User: How does a small helical protein hold a patch that is greasy in the middle and charged around its rim? The target here is a thioredoxin-like thiol-disulfide isomerase from Bacillales, possibly one domain of it, and the binder is a 92-residue minibinder.
Target sequence: MQEITSTELNQSLQEKESVALFVYTPMCGTCKLAARMLDIMHETLPTVPLYQININTAPALAEQWQVTSVPALLIFHRNELLERHYAIQSVGFLYDVLKPLA
Starting binder, our first template: GKEDEMEKIIEKLIELLLDLLEEAMEEGNDKVIKVIVKLLKEIDGGKLSVENLEAFIKIFKEFEKENPDLREEYRDIIEALEELAEAIKEEQ

Model: The target's patch has a hydrophobic floor, with M37, I40, M41 and V91, and an aromatic edge at Y95. Around it sit charges: R36 and K99 are positive, E43 and D96 negative. The problem is to cover the floor and the aromatic edge while living with charges of both signs close by. In the starting model, binder helix 1 lays I14, L18, L21, E22 and M25 across the floor, while V37, L40 and D44 on helix 2 reach the E43–L45 edge and K99. Nothing here is measured: structures and outcomes alike are computed, each mutation being judged by how a structure prediction model rates the interface with and without it.

User: Round one is M25R. Does it make this binder stickier to the target?

Model: M25 sits on helix 1 against the target's M37, I40 and V91. The prediction is no, much less sticky, so the template stays. The model can't place the variant reliably, so no new contacts can be read. A likely reason is that arginine brings a positive charge into a greasy pocket, with the target's own R36 nearby.

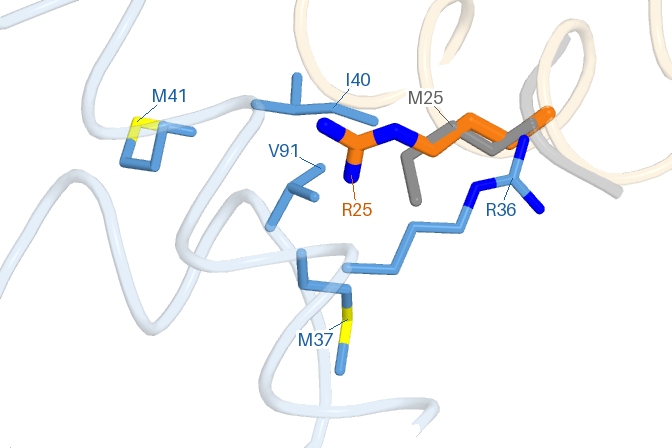
Close-up of M25R laid onto the earlier design's pose, near target residues M37, I40 and V91; old side chain gray, new one orange, target residues blue. Only one of the repeated predictions is pictured each time, with dashes for its possible hydrogen bonds; the discussion ignores those that don't recur across predictions.

User: Next, L18D + E22I + K41E. Would you expect that to loosen this binder's hold on the target?

Model: L18 lies on the target's Y95. E22 touches S90 and V91 and hydrogen-bonds to V91's backbone. K41, on helix 2, only brushes E43 and T44. Yes, the hold is predicted to loosen badly, and the template is unchanged. Again there is no trustworthy pose. Aspartate in place of a leucine that meets an aromatic ring is a plausible culprit, but three mutations moved together and the blame can't be divided.

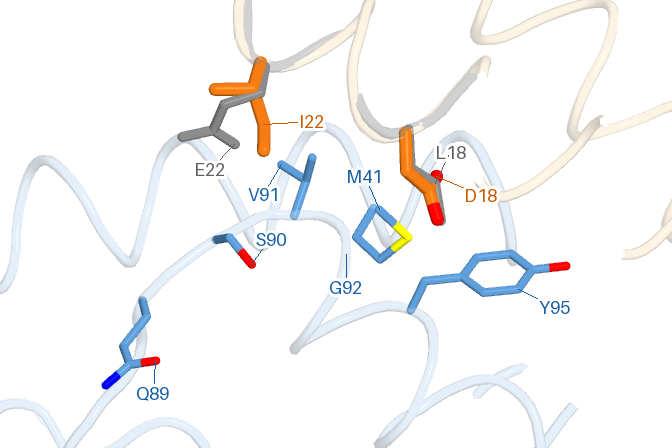
Close-up of L18D and E22I laid onto the earlier design's pose, near target residues V91 and Y95.

User: I'm deciding whether to order the E22R variant. Is its predicted binding better or worse than the template's?

Model: This tests position 22 alone, where glutamate contacts the target's S90 and V91 and hydrogen-bonds to V91's backbone. Worse: binding is predicted to drop, and the template stays. The model gives no dependable placement for R22. Arginine is longer and oppositely charged, so it probably can't stand in for glutamate here.

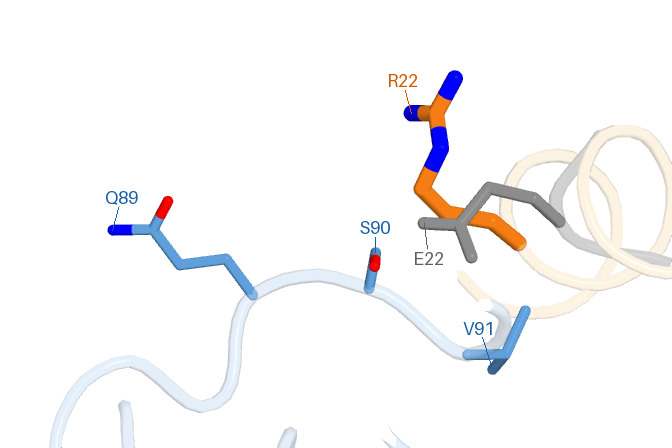
Close-up of E22R, near target residues Q89, S90 and V91.

User: Now E11R. Stickier or not?

Model: E11 is on helix 1 and has no steady contact with the target. Yes, far stickier by prediction, and E11R joins the template. Yet R11 touches nothing steadily either, and D44 even loses its hydrogen bond to the target's Y95 and its packing on K99, though its salt bridge with K99 remains. The contacts don't explain the gain. Longer-range charge may contribute, since binder and target both carry a net negative charge.

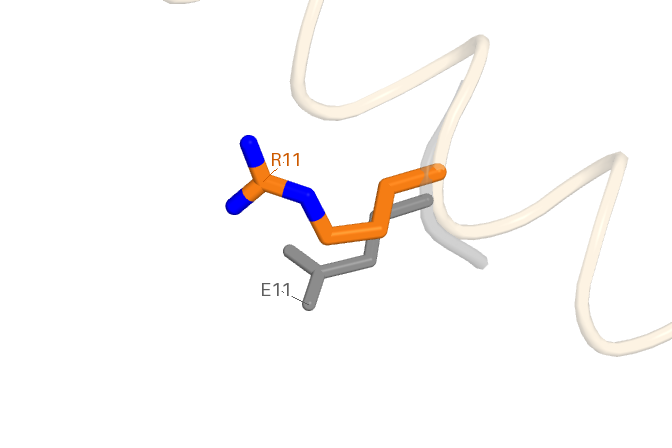
Close-up of E11R, with no target residue close enough to be drawn.

User: With E11R in place, would L18G loosen the hold?

Model: L18 now packs against the target's G92 and Y95. Yes, it is predicted to loosen greatly, and the template stands. No reliable pose comes back. Glycine has no side chain to cover Y95, and it also tends to weaken a helix; either could be at work.

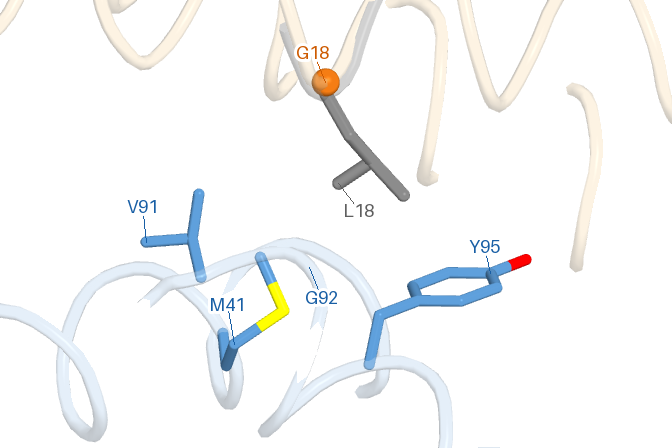
Close-up of L18G laid onto the earlier design's pose, near target residues V91, G92 and Y95.

User: I might order V37N. Is it predicted to be better or worse than the template?

Model: V37 is on helix 2, resting against the target's E43. Much worse, according to the prediction, so the template is kept. The variant's pose is too uncertain to read. Asparagine is about valine's size but swaps its methyl groups for a polar amide, which may suit this contact poorly.

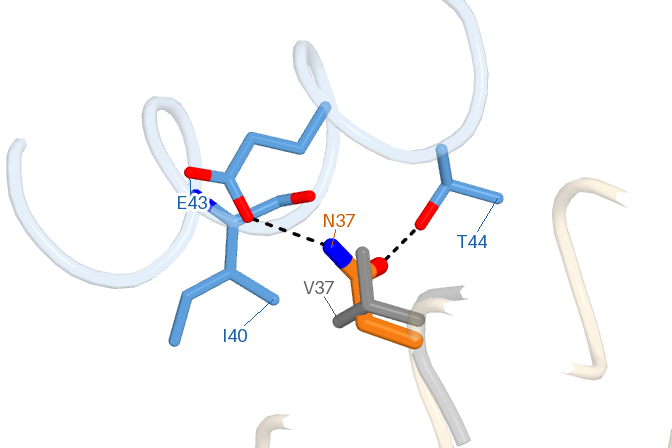
Close-up of V37N, near target residues I40, E43 and T44.

User: What about E22R + L40S + D44E? Does that make the binder stickier?

Model: E22 keeps its S90 and V91 contacts and its hydrogen bond to V91's backbone. L40 packs on the target's T44, and D44 touches L45 while pairing with K99. No: it is predicted to be far less sticky, and the template doesn't move. With no confident placement, the new contacts are unknown. Serine gives up most of leucine's greasy surface, which may hurt, but the round can't separate the three mutations.

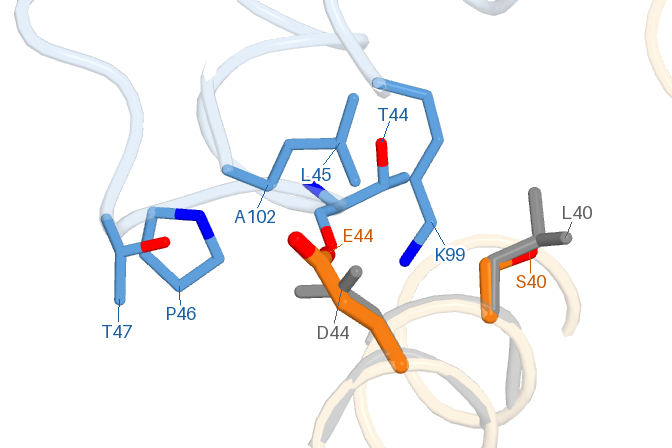
Close-up of L40S and D44E laid onto the earlier design's pose, near target residues T44, L45 and K99.

User: E22R alone was tried on the starting design. On the present template, does it loosen the hold?

Model: E22 makes the same contacts as before: S90, V91 and the hydrogen bond to V91's backbone. Yes, the hold is predicted to loosen, and the template remains. This time the pose is readable: R22 merely grazes V91, and the hydrogen bond is gone. Losing that bond is the likely cost.

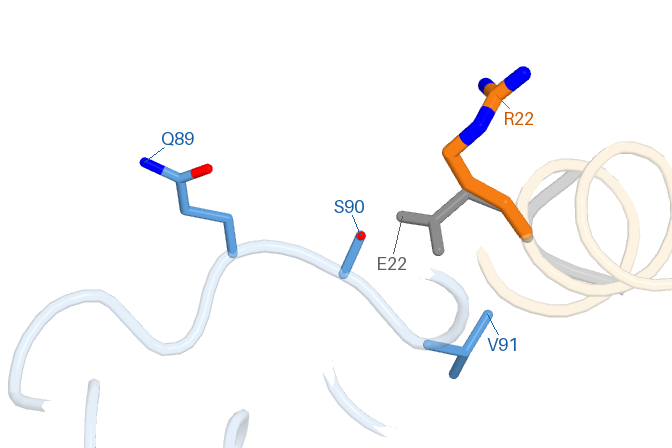
Close-up of E22R on the newer template, near target residues Q89, S90 and V91.

User: Then E22D + D30E + I33T. If I order it, is the prediction better or worse?

Model: E22's contacts are as just described; D30 and I33, both on helix 2, barely reach the target's R36. Worse, by prediction, so the template stays. D22 actually keeps every contact E22 had, and L18 gains V91. E30 loses its light touch, and T33 now grazes I40 instead. These contacts don't account for the drop, and none of the three mutations can be singled out.

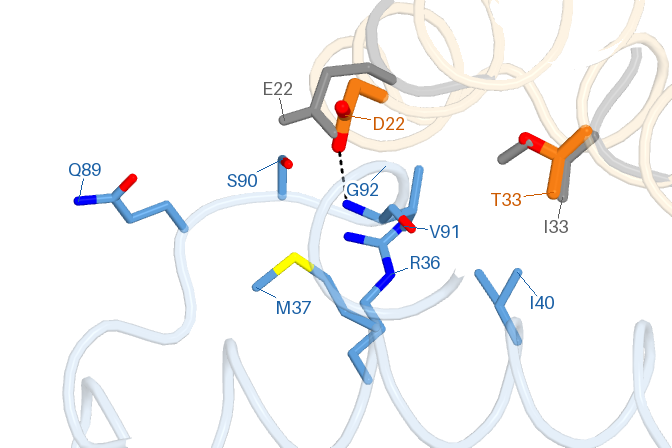
Close-up of E22D and I33T, near target residues R36, I40, S90 and V91.

User: A subtle one: L21V. Stickier?

Model: L21 packs on the target's I40 and V91, in the middle of the floor. No, it is predicted to be much less sticky, and the template holds. V21 still meets V91 but loses I40. Nearby, E22 loses its hydrogen bond and V91 packing, and M25 lets go of V91; new contacts from I33 to I40 and from K41 to E43 don't compensate. Valine is probably too short to fill the space.

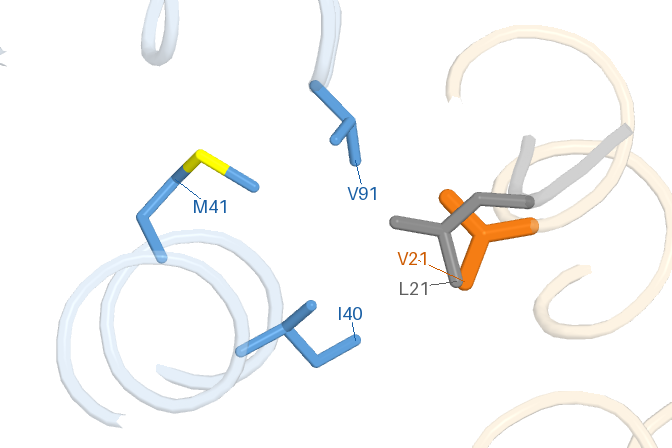
Close-up of L21V, near target residues I40, M41 and V91.

User: And going larger, with L21F? Does that loosen the hold?

Model: The starting point is the same leucine against I40 and V91. Yes, it loosens severely in the prediction, and the template is kept. The model finds no pose it trusts. Phenylalanine is bulkier and flat, so it may simply not fit where leucine does.

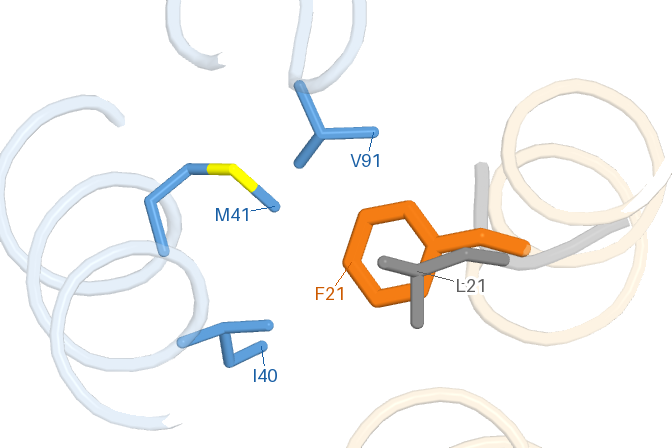
Close-up of L21F laid onto the earlier design's pose, near target residues I40, M41 and V91.

User: Back to position 37. Is V37T predicted to improve binding or weaken it?

Model: V37 rests on the target's E43. Neither: binding is predicted to be about the same, so the template isn't replaced. T37 packs on E43 and also T44. Threonine has valine's branched shape and keeps one methyl group, which may be why it is tolerated where asparagine isn't.

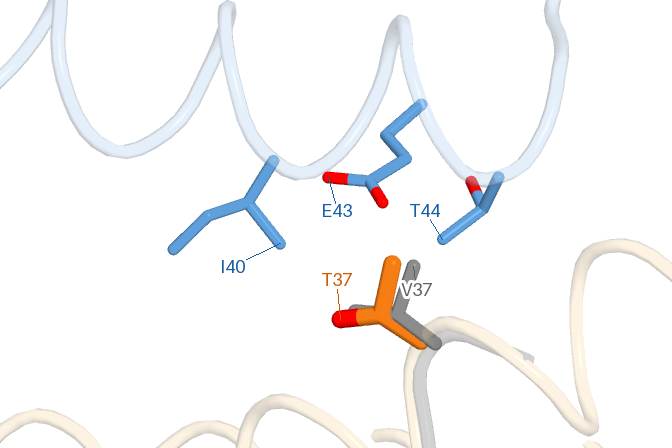
Close-up of V37T, near target residues I40, E43 and T44.

User: Next is E15R. Does it make the binder stickier?

Model: E15, on helix 1, has no steady contact with the target. Yes, stickier by prediction, and E15R is carried forward. R15 forms a salt bridge with the target's D96. Replacing a negative charge with a positive one near an aspartate is a natural explanation.

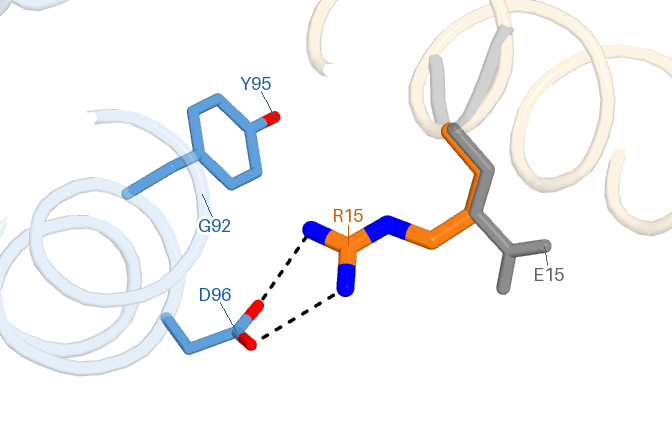
Close-up of E15R, near target residues G92, Y95 and D96.

User: Does V37T loosen the hold on this updated template?

Model: V37 now packs on both E43 and T44 of the target. No, the hold is predicted to be essentially unchanged, and the template stays. T37 keeps T44 but drops E43. The similar shapes of the two side chains probably explain the tie again.

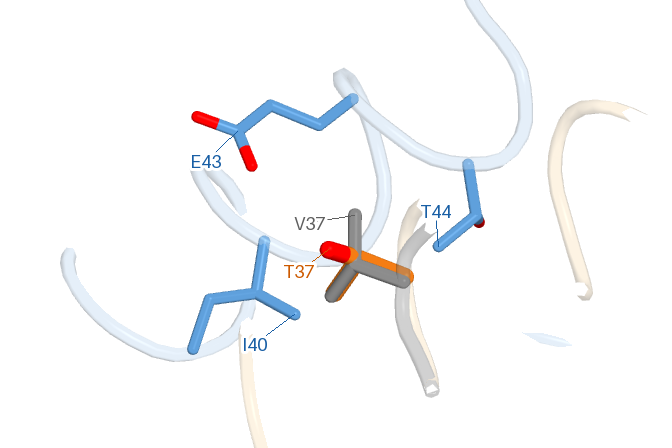
Close-up of V37T on the updated template, near target residues I40, E43 and T44.

User: I'm considering ordering M25L. Predicted better or worse?

Model: M25 packs on the target's M37, I40 and V91. About the same, the prediction says, so the template is retained. L25 keeps I40 and V91 and gives up M37. Leucine is also greasy and similar in size, which likely makes it a fair substitute.

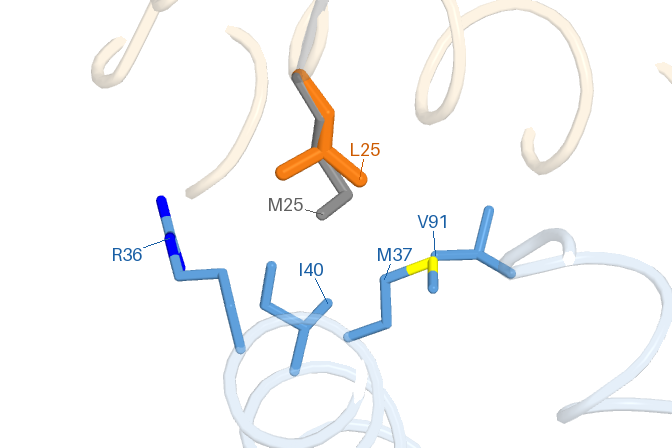
Close-up of M25L, near target residues M37, I40 and V91.

User: Now E22Q + K41R + G45M. Stickier?

Model: E22 holds S90, V91 and V91's backbone; K41 packs on the target's T44 and P46; G45, on helix 2, touches nothing steadily. Yes, stickier by prediction, and all three enter the template. Q22 keeps all of E22's contacts. R41 keeps K41's and adds a hydrogen bond to E43's backbone, and M45 packs on P46, while V37 loses T44. The added contacts may help, but the gain belongs to the set, not to any one mutation.

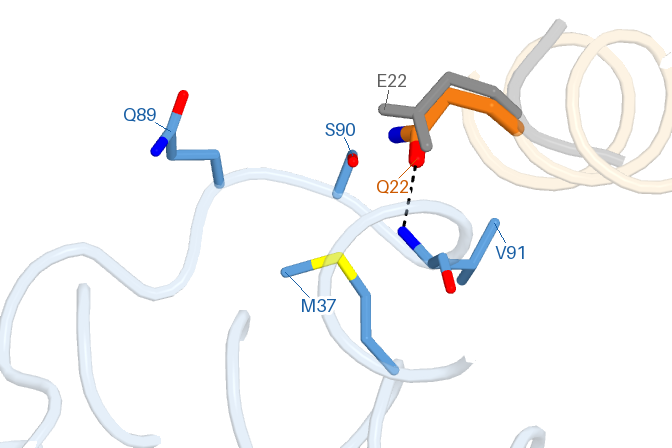
Close-up of E22Q, near target residues S90 and V91.

User: And I14M: does it loosen the hold?

Model: I14 packs on the target's Y95, near the start of the helix 1 contact. Yes, the hold is predicted to loosen, and the template stays. M14 still packs on Y95, so the contacts don't show why. Methionine's greater flexibility is one possible cost.

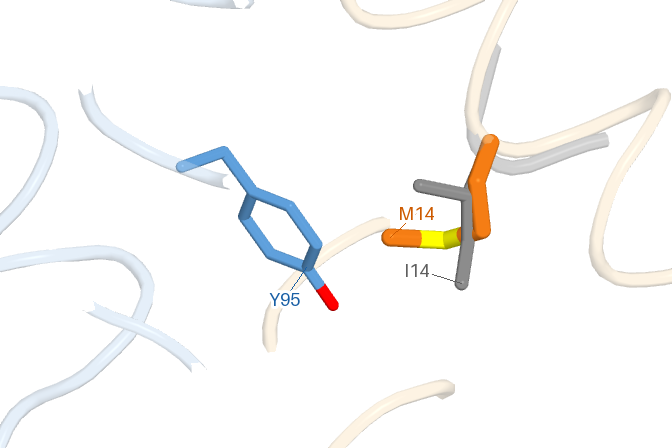
Close-up of I14M, near target residue Y95.

User: So which design ends up best?

Model: The template with E11R, E15R, E22Q, K41R and G45M, whose predicted binding is far stronger than the starting design's.
Final binder: GKEDEMEKIIRKLIRLLLDLLQEAMEEGNDKVIKVIVKLLREIDMGKLSVENLEAFIKIFKEFEKENPDLREEYRDIIEALEELAEAIKEEQ

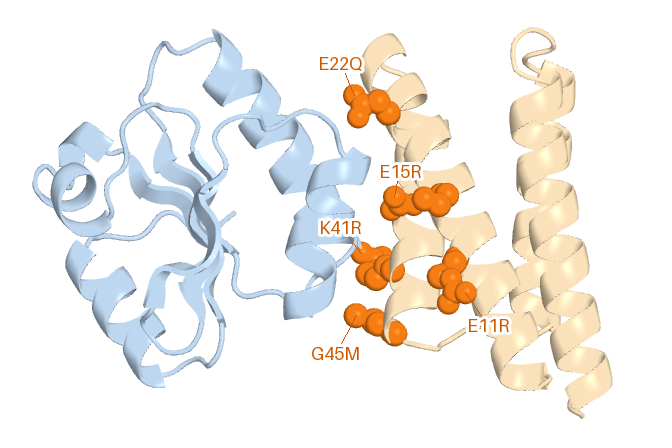
The whole final complex, target pale blue and binder pale orange, with the side chains that differ from the start as orange spheres.

User: What does this target want from a binder, then?

Model: The predictions favor a greasy ridge on helix 1. Position 21 wants leucine specifically, since both a shorter and a bulkier side chain fare much worse. Position 25 accepts methionine or leucine but not arginine. Position 18 should stay leucine over Y95; glycine does badly there, and so did aspartate, though in company. Position 14 prefers isoleucine to methionine.

Position 22 wants a side chain that hydrogen-bonds to V91's backbone. Glutamate and glutamine both do; arginine is worse. Aspartate kept the bond, yet its combination lost, so contact alone is no guarantee.

On helix 2, position 37 takes valine or threonine, not asparagine. L40 and D44 look worth keeping for T44, L45 and K99, though they were changed only together and alongside E22R. Arginine at 41 and methionine at 45 are promising near E43 and P46, but untested singly.

At the rim, match charges: arginine at 15 faces D96. Arginine at 11 is strongly favored too, for reasons the contacts leave open. Above all, the predictions advise against putting charge into the greasy middle or trimming the side chains that fill it. Whether any of these designs truly binds remains unknown.